# Mutating a minibinder against a Colletotrichum SET domain protein

A helical tyrosine, with a cysteine just before it and an arginine just after, marks this site on a SET domain-containing protein from Colletotrichum. A 68-residue minibinder is modelled against it. All structures and binding effects here come from prediction, with nothing measured at the bench.

Target: MDAIENLLAWAKTQGITINNVGPRALPGRGIGIVATSPIKKDDAVLDVPIPCLKTIATVPKPISRLFPKDTAVHALLAADIALDTSPSFKTWSAVFPTPADLSSCPLTWSAALTAHLPPTAAALLAAQSEKFEAHWSLAAAALPDLDYAAYRHAWLLVNSRTFYHVTPRTAKRSRDDHMILQPVADLLNHASRGCNVAFDTESFTIRADRDYAPGEEIHICYGRHSNDFLLVEYGFVMGAGENEWDEACLDEALLPRLGAVQRKRLEERGFLGKWMVDAEMVCYRTQVALRSLVLPARRWARFVDGFEDGEAEQAEVDEILREVLVAYDEEISRKVELISKLSEGEDFQREMLVMRWGQIQELVRTTIQKLKTR

Starting binder: MNLEDVIKRVIENGSLDDFDEEEQELLRELFSKYKDAEEIADWAYRYFDREPKDVSIKQVLLYLKLLR

Folding the sequences together gives this model.
């Protein structure tokens, strides 16, 4: 029997309910869950009993005892799954991404390749890398024979496959420390909108967010994340037009236009950095920053405080924005050309970088076009 | 008044008569584009980096005028 068939047989023995859906190998996307029969909105398609979960409470005591008392659930679950040789877990983990599959995650990339990440992705990777190295340091001390590559693989599995679960017993832990692993449901791939994921004292239940025809892939939403976030945290980038939550940071394009006076003014009022563009337009923070280049300090402050409507200077702001974006479009073209010529990394890794920069470029170009027609 | 106050008013079938005709049009457009309070809160966080309770409705109206 193949790994999917073994998983389904095992799931049945564990009381996992699977209604009108099934796992399928999806070329280029690993394994997903597809409708096998018509599904109506609000139908329960999966039900995973609480006893089936890997949680902080199910980490074997011989493992958890070796770590400091306040060790993050992420680090403990990673140690648990890295060391678990039980037959049940072998059945479950047989459908996990392999280390080769997770080479799409920038945490595994060389510095020569990650140097070409967009700024938001680079910052996310830096934070992720710091978190991983802290957890690895604890794991290496607790488990001297644990292989670094094995722990990193397990750590990435936890990072990309867990669900939020809180009980009265765990309620006081920080929001980021409520990770659990659940079989079968962890095969659900991401979409910008997806099925409802809920739990009670008995189980997790996945309910359809809409009607599905047989053969359609069923999704959950991992969060309202940009493609930078998805790349770093999950190792994939959604295709053109598929991510309604996509956005790009404009900081590297806009910061060079701001002198020390403007930067101090923006910082003092909480508007320095985090300037974003999406498919609609640039964010309000960007409108505030651009006005710092046009307005005297007093008029700028009145705009920020909401006393002015901004119409008097808007045409000038729009022209500056267009100039910033045109320059950034050209810079992105040079970045893409450089990445296309790299010999570092695997072809698919370089293709992901080119794709991501191309998406950022499209957000920029769409905005330039909107500014021309205003 | 903040954006959270207006969201609650609209959800509770409240009146927008406190706002002039242009303001009402802008607010109705915003609320028609997003299906519930959570989506409008995400919009506020995305564009203002603030929760609705921390964004004045005057700032929202100025921003909506800028998008036209």
């Amino acid at each position: 029997m193949d790994a999917i068939e073994n998983l389904l047989a095992w799931a049945k023995t564990q009381g996992i309910t699977i209604n009108n859906v099934g796992p399928r190998a999806l070329p280029g996307r690993g394994i997903g869950i597809v409708a096998t029969s018509p599904i109506k909105k609000d139908d329960a398609v999966l039900d995973v009993p609480i006893p089936c979960l890997k949680t902080i409470a199910t980490v074997p005591k011989p493992i958890s005892r070796l770590f400091p008392k306040d060790t993050a659930v992420h680090a403990l679950l990673a140690a648990d799954i890295a060391l678990d040789t039980s037959p049940s877990f072998k059945t479950w983990s047989a459908v996990f991404p392999t280390p080769a599959d997770l080479s799409s995650c920038p945490l595994t990339w060389s510095a020569a390749l990650t140097a070409h990440l967009p700024p938001t992705a680079a910052a996310l990777l830096a934070a992720q890398s710091e978190k991983f190295e802290a957890h690895w340091s604890l794991a290496a001390a607790a488990l001297p024979d644990l292989d670094y590559a094995a722990y990193r693989h397990a750590w990435l599995l936890v990072n990309s496959r867990t669900f939020y679960h809180v009980t009265p017993r765990t309620a006081k832990r920080s929001r980021d420390d409520h990770m659990i692993l659940q079989p079968v449901a962890d095969l659900l791939n991401h979409a910008s909108r997806g099925c409802n994921v809920a739990f009670d004292t008995e189980s997790f239940t996945i309910r359809a967010d809409r009607d599905y025809a047989p053969g359609e892939e069923i999704h959950i939403c991992y969060g309202r994340h940009s493609n930078d976030f998805l790349l770093v945290e999950y190792g994939f980038v959604m295709g053109a037009g598929e991510n309604e939550w996509d956005e790009a940071c404009l900081d590297e394009a806009l910061l060079p236009r701001l002198g020390a006076v403007q930067r101090k003014r923006l910082e003092e009022r909480g508007f320095l950095g985090k300037w974003m563009v999406d498919a609609e337009m640039v964010c309000y923070r960007t409108q505030v920053a651009l006005r710092s280049l046009v307005l005297p300090a007093r008029r700028w402050a009145r705009f920020v405080d909401g006393f002015e409507d901004g119409e008097a200077e808007q045409a000038e702001v729009d022209e500056i924005l267009r100039e910033v974006l045109v320059a950034y479009d050209e810079e992105i073209s040079r970045k893409v050309e450089l990445i296309s010529k790299l010999s570092e990394g695997e072809d698919f890794q370089r293709e992901m970088l080119v794709m991501r920069w191309g998406q950022i470029q499209e957000l920029v170009r769409t905005t330039i076009q909107k500014l021309k027609t205003r | 008044m903040n954006l959270e106050d207006v969201i609650k008013r609209v959800i509770e079938n409240g009146s927008l008569d406190d706002f002039d005709e242009e303001e009402q049009e802008l607010l109705r457009e915003l609320f028609s584009k997003y299906k519930d309070a959570e989506e409008i809160a995400d919009w506020a966080y995305r564009y203002f980096d603030r929760e609705p309770k921390d964004v004045s409705i005057k700032q929202v109206l100025l921003y909506l005028k800028l998008l036209r």

That tyrosine is the target's Y284. Below, residues numbered above 200 belong to the target and the rest to the binder. Each mutant is built on the incumbent, the best design so far.

## L66D and L67M

In binder helix 4, L66 packs against target Q314 and makes a backbone hydrogen bond to R374, while L67 only grazes M281. The prediction flags an affinity loss, so the starting design stays.

The mutant has no reliable pose to inspect. A short, charged aspartate may be a poor substitute for leucine's packing, though the methionine could contribute.

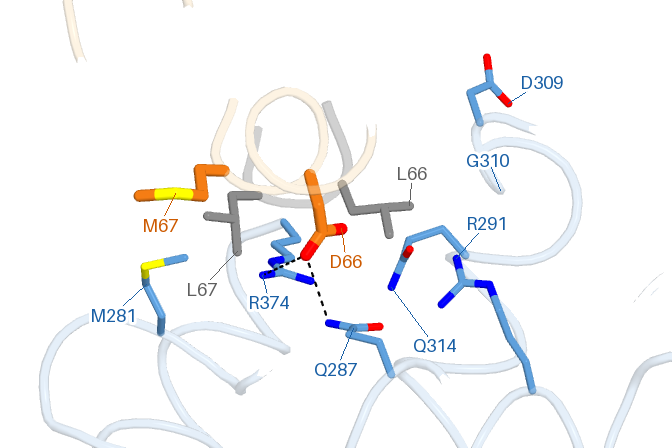
L66D and L67M near target M281, Q314 and R374, with old side chains gray, new ones orange and target residues blue. The close-ups each come from a single predicted structure, whose polar contacts are dashed; the text counts only contacts that most of the models share.

## L62Q and L67F

Also in helix 4, L62 rests on target D309, and L67 has its faint M281 contact. Following these mutations, predicted binding is much stronger, and both enter the incumbent.

Q62 hydrogen-bonds to Y284 and the backbones of F303 and E308, and packs on F303. F67 settles against M281. Binder R50 gains hydrogen bonds to the R269 and G270 backbones, while D49 loses its R285 salt bridge. An amide plausibly suits this polar spot better than leucine, although neither mutation is tested alone.

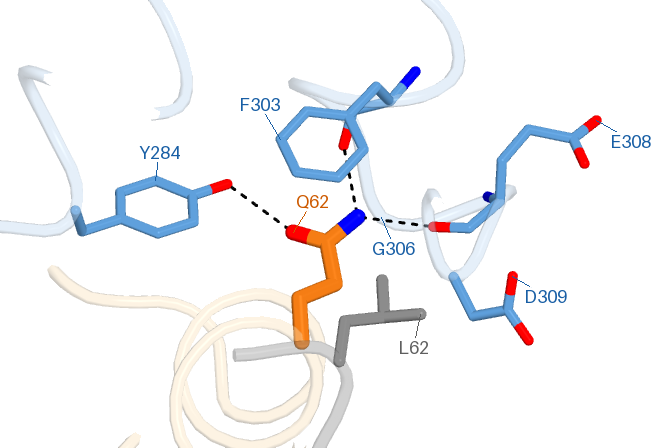
L62Q among target Y284, F303, E308 and D309.

## Y47F and Y63F

Y47, in helix 3, hydrogen-bonds to target D278, packs on D278 and C283, and pairs backbones with Y284. Y63, in helix 4, hydrogen-bonds to the V282 backbone and packs on C283 and Y284. With both hydroxyls removed, the binder is expected to bind far less tightly and is dropped.

The rings keep most of their packing, but both side-chain hydrogen bonds disappear. At least one hydroxyl probably matters.

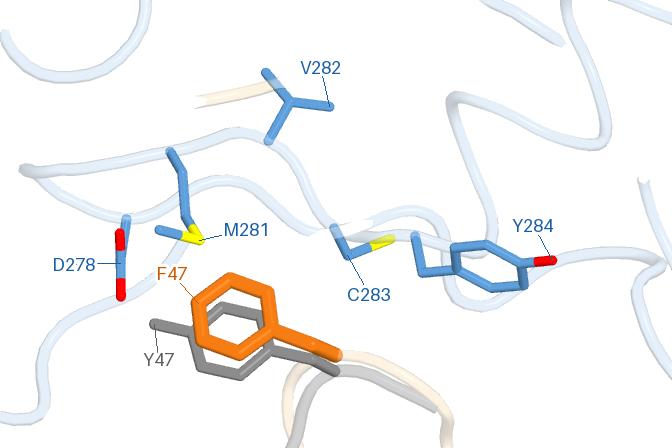
Y47F beside target D278, C283 and Y284.

## R50Y and Q59E

Loop residue R50 bonds to the target's R269 and G270 backbones and leans on F271, close to the like-charged R285. Q59, in helix 4, packs on Y284 and hydrogen-bonds to the V304 backbone. This mutant's modelled binding badly underperforms the incumbent's.

No dependable pose emerges. Glutamate cannot donate a hydrogen bond to a backbone carbonyl as glutamine can, which may explain the loss, but the new tyrosine is also a suspect.

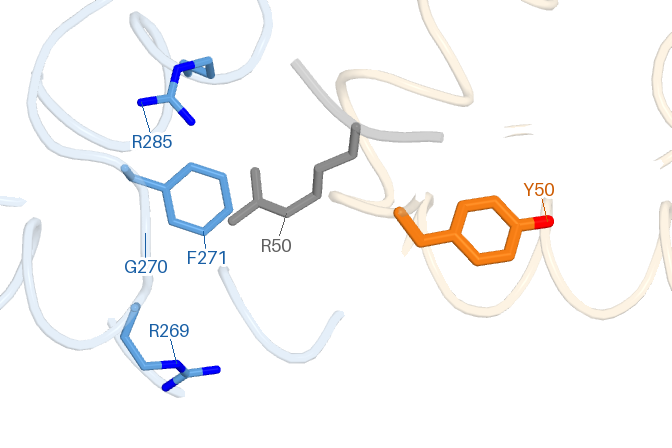
R50Y laid onto the earlier design's pose, near target R269, G270, F271 and R285.

## F48V and L66F

F48, in helix 3, packs against target Y284. L66 now touches Q287 as well as Q314 and R374. The predicted outcome is a large loss of binding, and neither mutation is kept.

The model cannot place this mutant with confidence. Valine may be too short to reach Y284, though its effect cannot be separated from that of L66F.

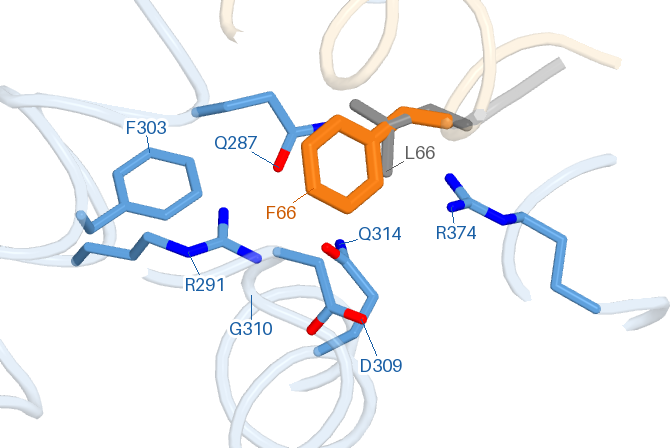
L66F near target Q287, Q314 and R374.

## R50M and Q62A

R50 bonds to the target backbone at R269 and G270, and Q62 bonds to Y284, F303 and E308. Computed against the incumbent, the pair is about flat for binding and is not adopted.

M50 keeps the F271 packing, A62 only brushes E308 and D309, and binder K65 gains a salt bridge to D309. That bridge, or relief of the repulsion with R285, may offset the lost hydrogen bonds. Either way, glutamine is not indispensable at 62.

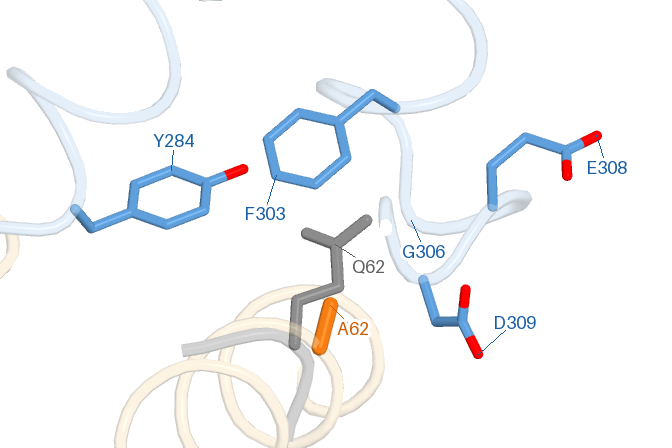
Q62A near target Y284, F303, E308 and D309.

## D42Y and L66W

D42, in helix 3, forms a salt bridge with target R224, while L66 lies against Q287 and Q314. The prediction flags little change in affinity, so the incumbent stands.

Y42 packs on R224 instead. W66 keeps the R374 backbone bond, hydrogen-bonds to the D309 backbone and covers G310, E311 and Q314. Position 66 apparently has room for a large ring, so bulk alone is unlikely to explain the F48V/L66F result.

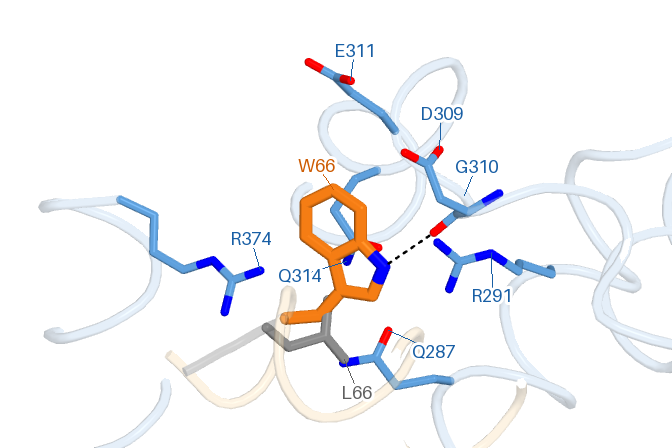
L66W beside target D309, G310, E311 and Q314.

## Y47W and Q59M

Y47 bonds to target D278 and the Y284 backbone, and Q59 to the V304 backbone. Following these mutations, modelled binding is far weaker, and both are discarded.

W47 packs on D278, V282 and C283, and M59 on F271 and Y284, but all three hydrogen bonds are gone. Binder L66 also slips off Q314. Greasy contact seems a poor trade for these polar anchors.

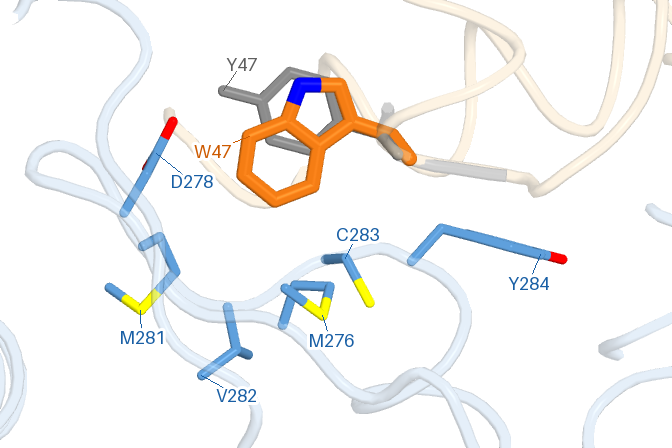
Y47W against target D278, V282, C283 and Y284.

## E39L and Y47F

E39, in helix 3, forms a salt bridge with target R224 in the incumbent, and Y47 offers its hydroxyl to D278. With this pair, the binder is expected to bind less tightly, so the incumbent remains.

L39 merely packs on R224, F47 loses the D278 hydrogen bond, and binder R46 stops packing on W245. Every replacement of Y47 gives up that bond and fares worse, which suggests it matters, although each comes with a second mutation.

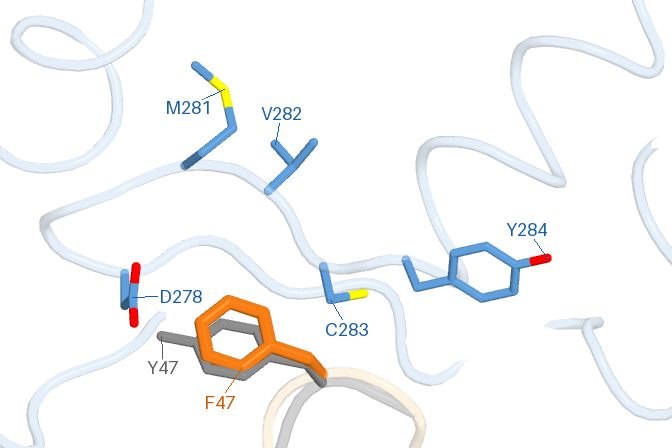
F47 compared with Y47 near target D278, C283 and Y284.

## Y45K and F67L

Y45, in helix 3, has no lasting target contact. F67 packs on M281, and its mutation restores the original leucine. This mutant's predicted binding outperforms the incumbent's, and both mutations carry forward.

K45 also stays off the target, and L67 still packs on M281. Binder R46 and Y47 gain packing on M276, and L66 on F303. The mutated residues' own contacts do not explain the gain, though phenylalanine at 67 is evidently unnecessary.

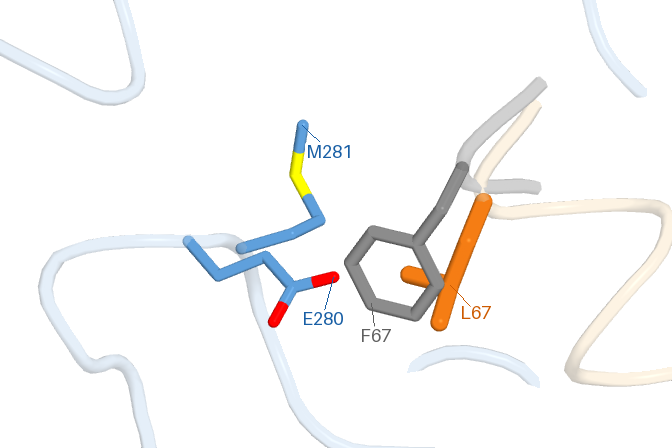
F67L beside target E280 and M281.

## K33Q and R50K

K33, in helix 2, now only skims target E280, while R50 contacts R269, G270 and F271. The computed outcome is no real change in binding, and the mutations are left behind.

Neither new residue holds a steady contact, and binder R46 and Y47 lose their M276 packing. As with R50M, the arginine's hydrogen bonds look expendable.

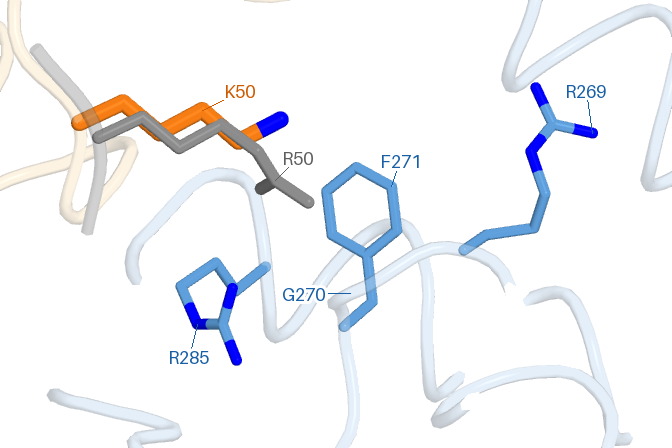
R50K near target R269, G270, F271 and R285.

## K33N and R46Y

K33 is marginal at target E280. R46, in helix 3, forms salt bridges with E247 and D278, hydrogen-bonds to the W245 and D246 backbones, and packs on W245, M276 and D278. Computed against the incumbent, this pair is strongly negative for binding and is set aside.

There is no trustworthy pose. Since K33Q was tolerated, the likelier cause is removing a positive charge from an acidic patch.

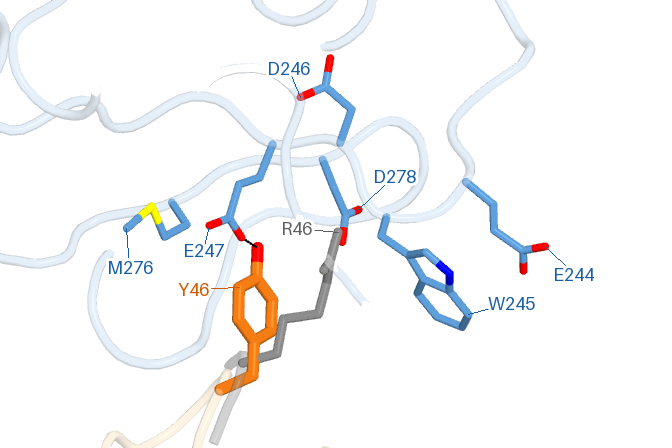
R46Y among target W245, D246, E247 and D278.

## D20T and Q62L

D20 sits in a loop with no persistent target contact. Q62 bonds to target Y284, F303 and E308 and packs on F303 and G306. The prediction flags a large affinity loss, leaving the incumbent in place.

T20 remains out of contact. L62 returns to D309, while binder K58 loses G306 and L66 loses F303. Because alanine was tolerated, the trouble is probably leucine's nonpolar bulk in a polar spot, beyond any missing hydrogen bonds.

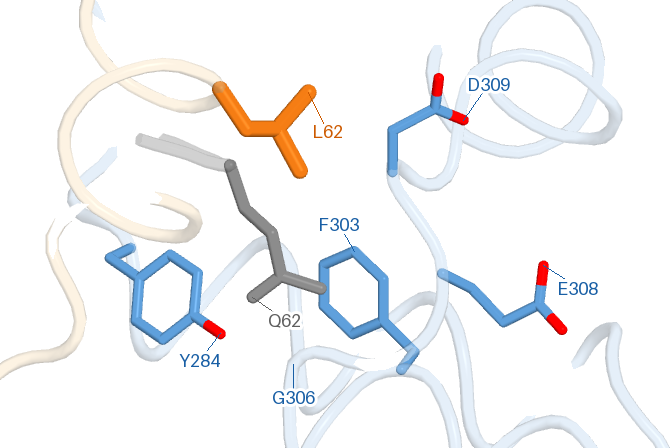
Q62L near target Y284, F303, G306 and D309.

## E39S and R46Y

E39 packs and forms a salt bridge with target R224, and R46 bridges E247 and D278. Following these mutations, predicted binding is much weaker, and neither is retained.

S39 hardly reaches R224. Y46 hydrogen-bonds to E247 and D278 but loses both salt bridges and the backbone bonds, and binder Y47 leaves M276. Both R46Y mutants fare badly, suggesting that a neutral hydroxyl cannot replace arginine here.

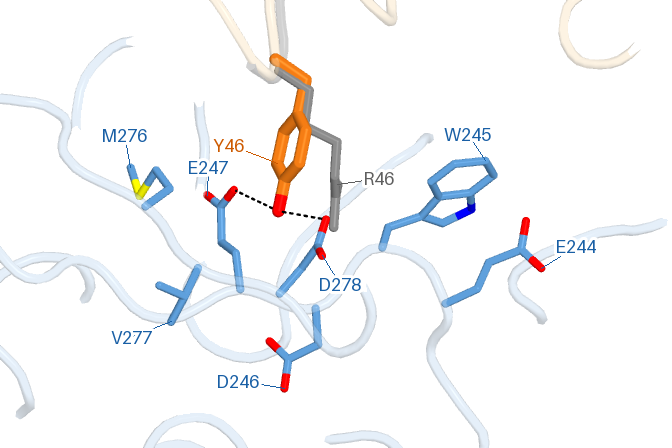
Y46 compared with R46 beside target W245, E247, M276 and D278.

## What this target wants

The best design is the Y45K/F67L mutant, which differs from the start only by Y45K and L62Q. It is predicted to bind far better than the start, with a confidently modelled interface.

Final binder: MNLEDVIKRVIENGSLDDFDEEEQELLRELFSKYKDAEEIADWAKRYFDREPKDVSIKQVLQYLKLLR

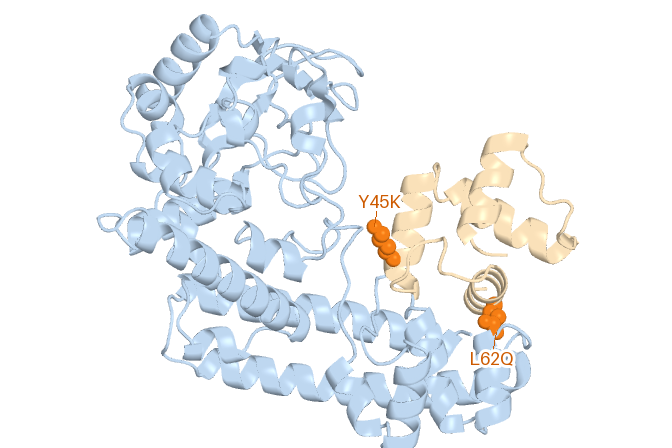
The final complex, with the target pale blue, the binder pale orange and side chains that differ from the start as orange spheres.

The predictions favor arginine at binder position 46 for the target's E247/D278 patch, and tyrosine at 47 to bond with D278. Around target Y284, they favor keeping F48, Q59 and Y63, and placing glutamine at 62, where alanine is tolerated alongside R50M. Acidic E39 appears useful opposite target R224.

Binder positions 33, 42 and 50 look more forgiving. Position 66 accepts leucine or tryptophan, and leucine suffices at 67. The predictions argue against leucine at 62, tyrosine at 46 and replacing the hydrogen-bonding side chains at 47 and 59, and more tentatively against aspartate at 66. All of these preferences are inferred from paired mutations.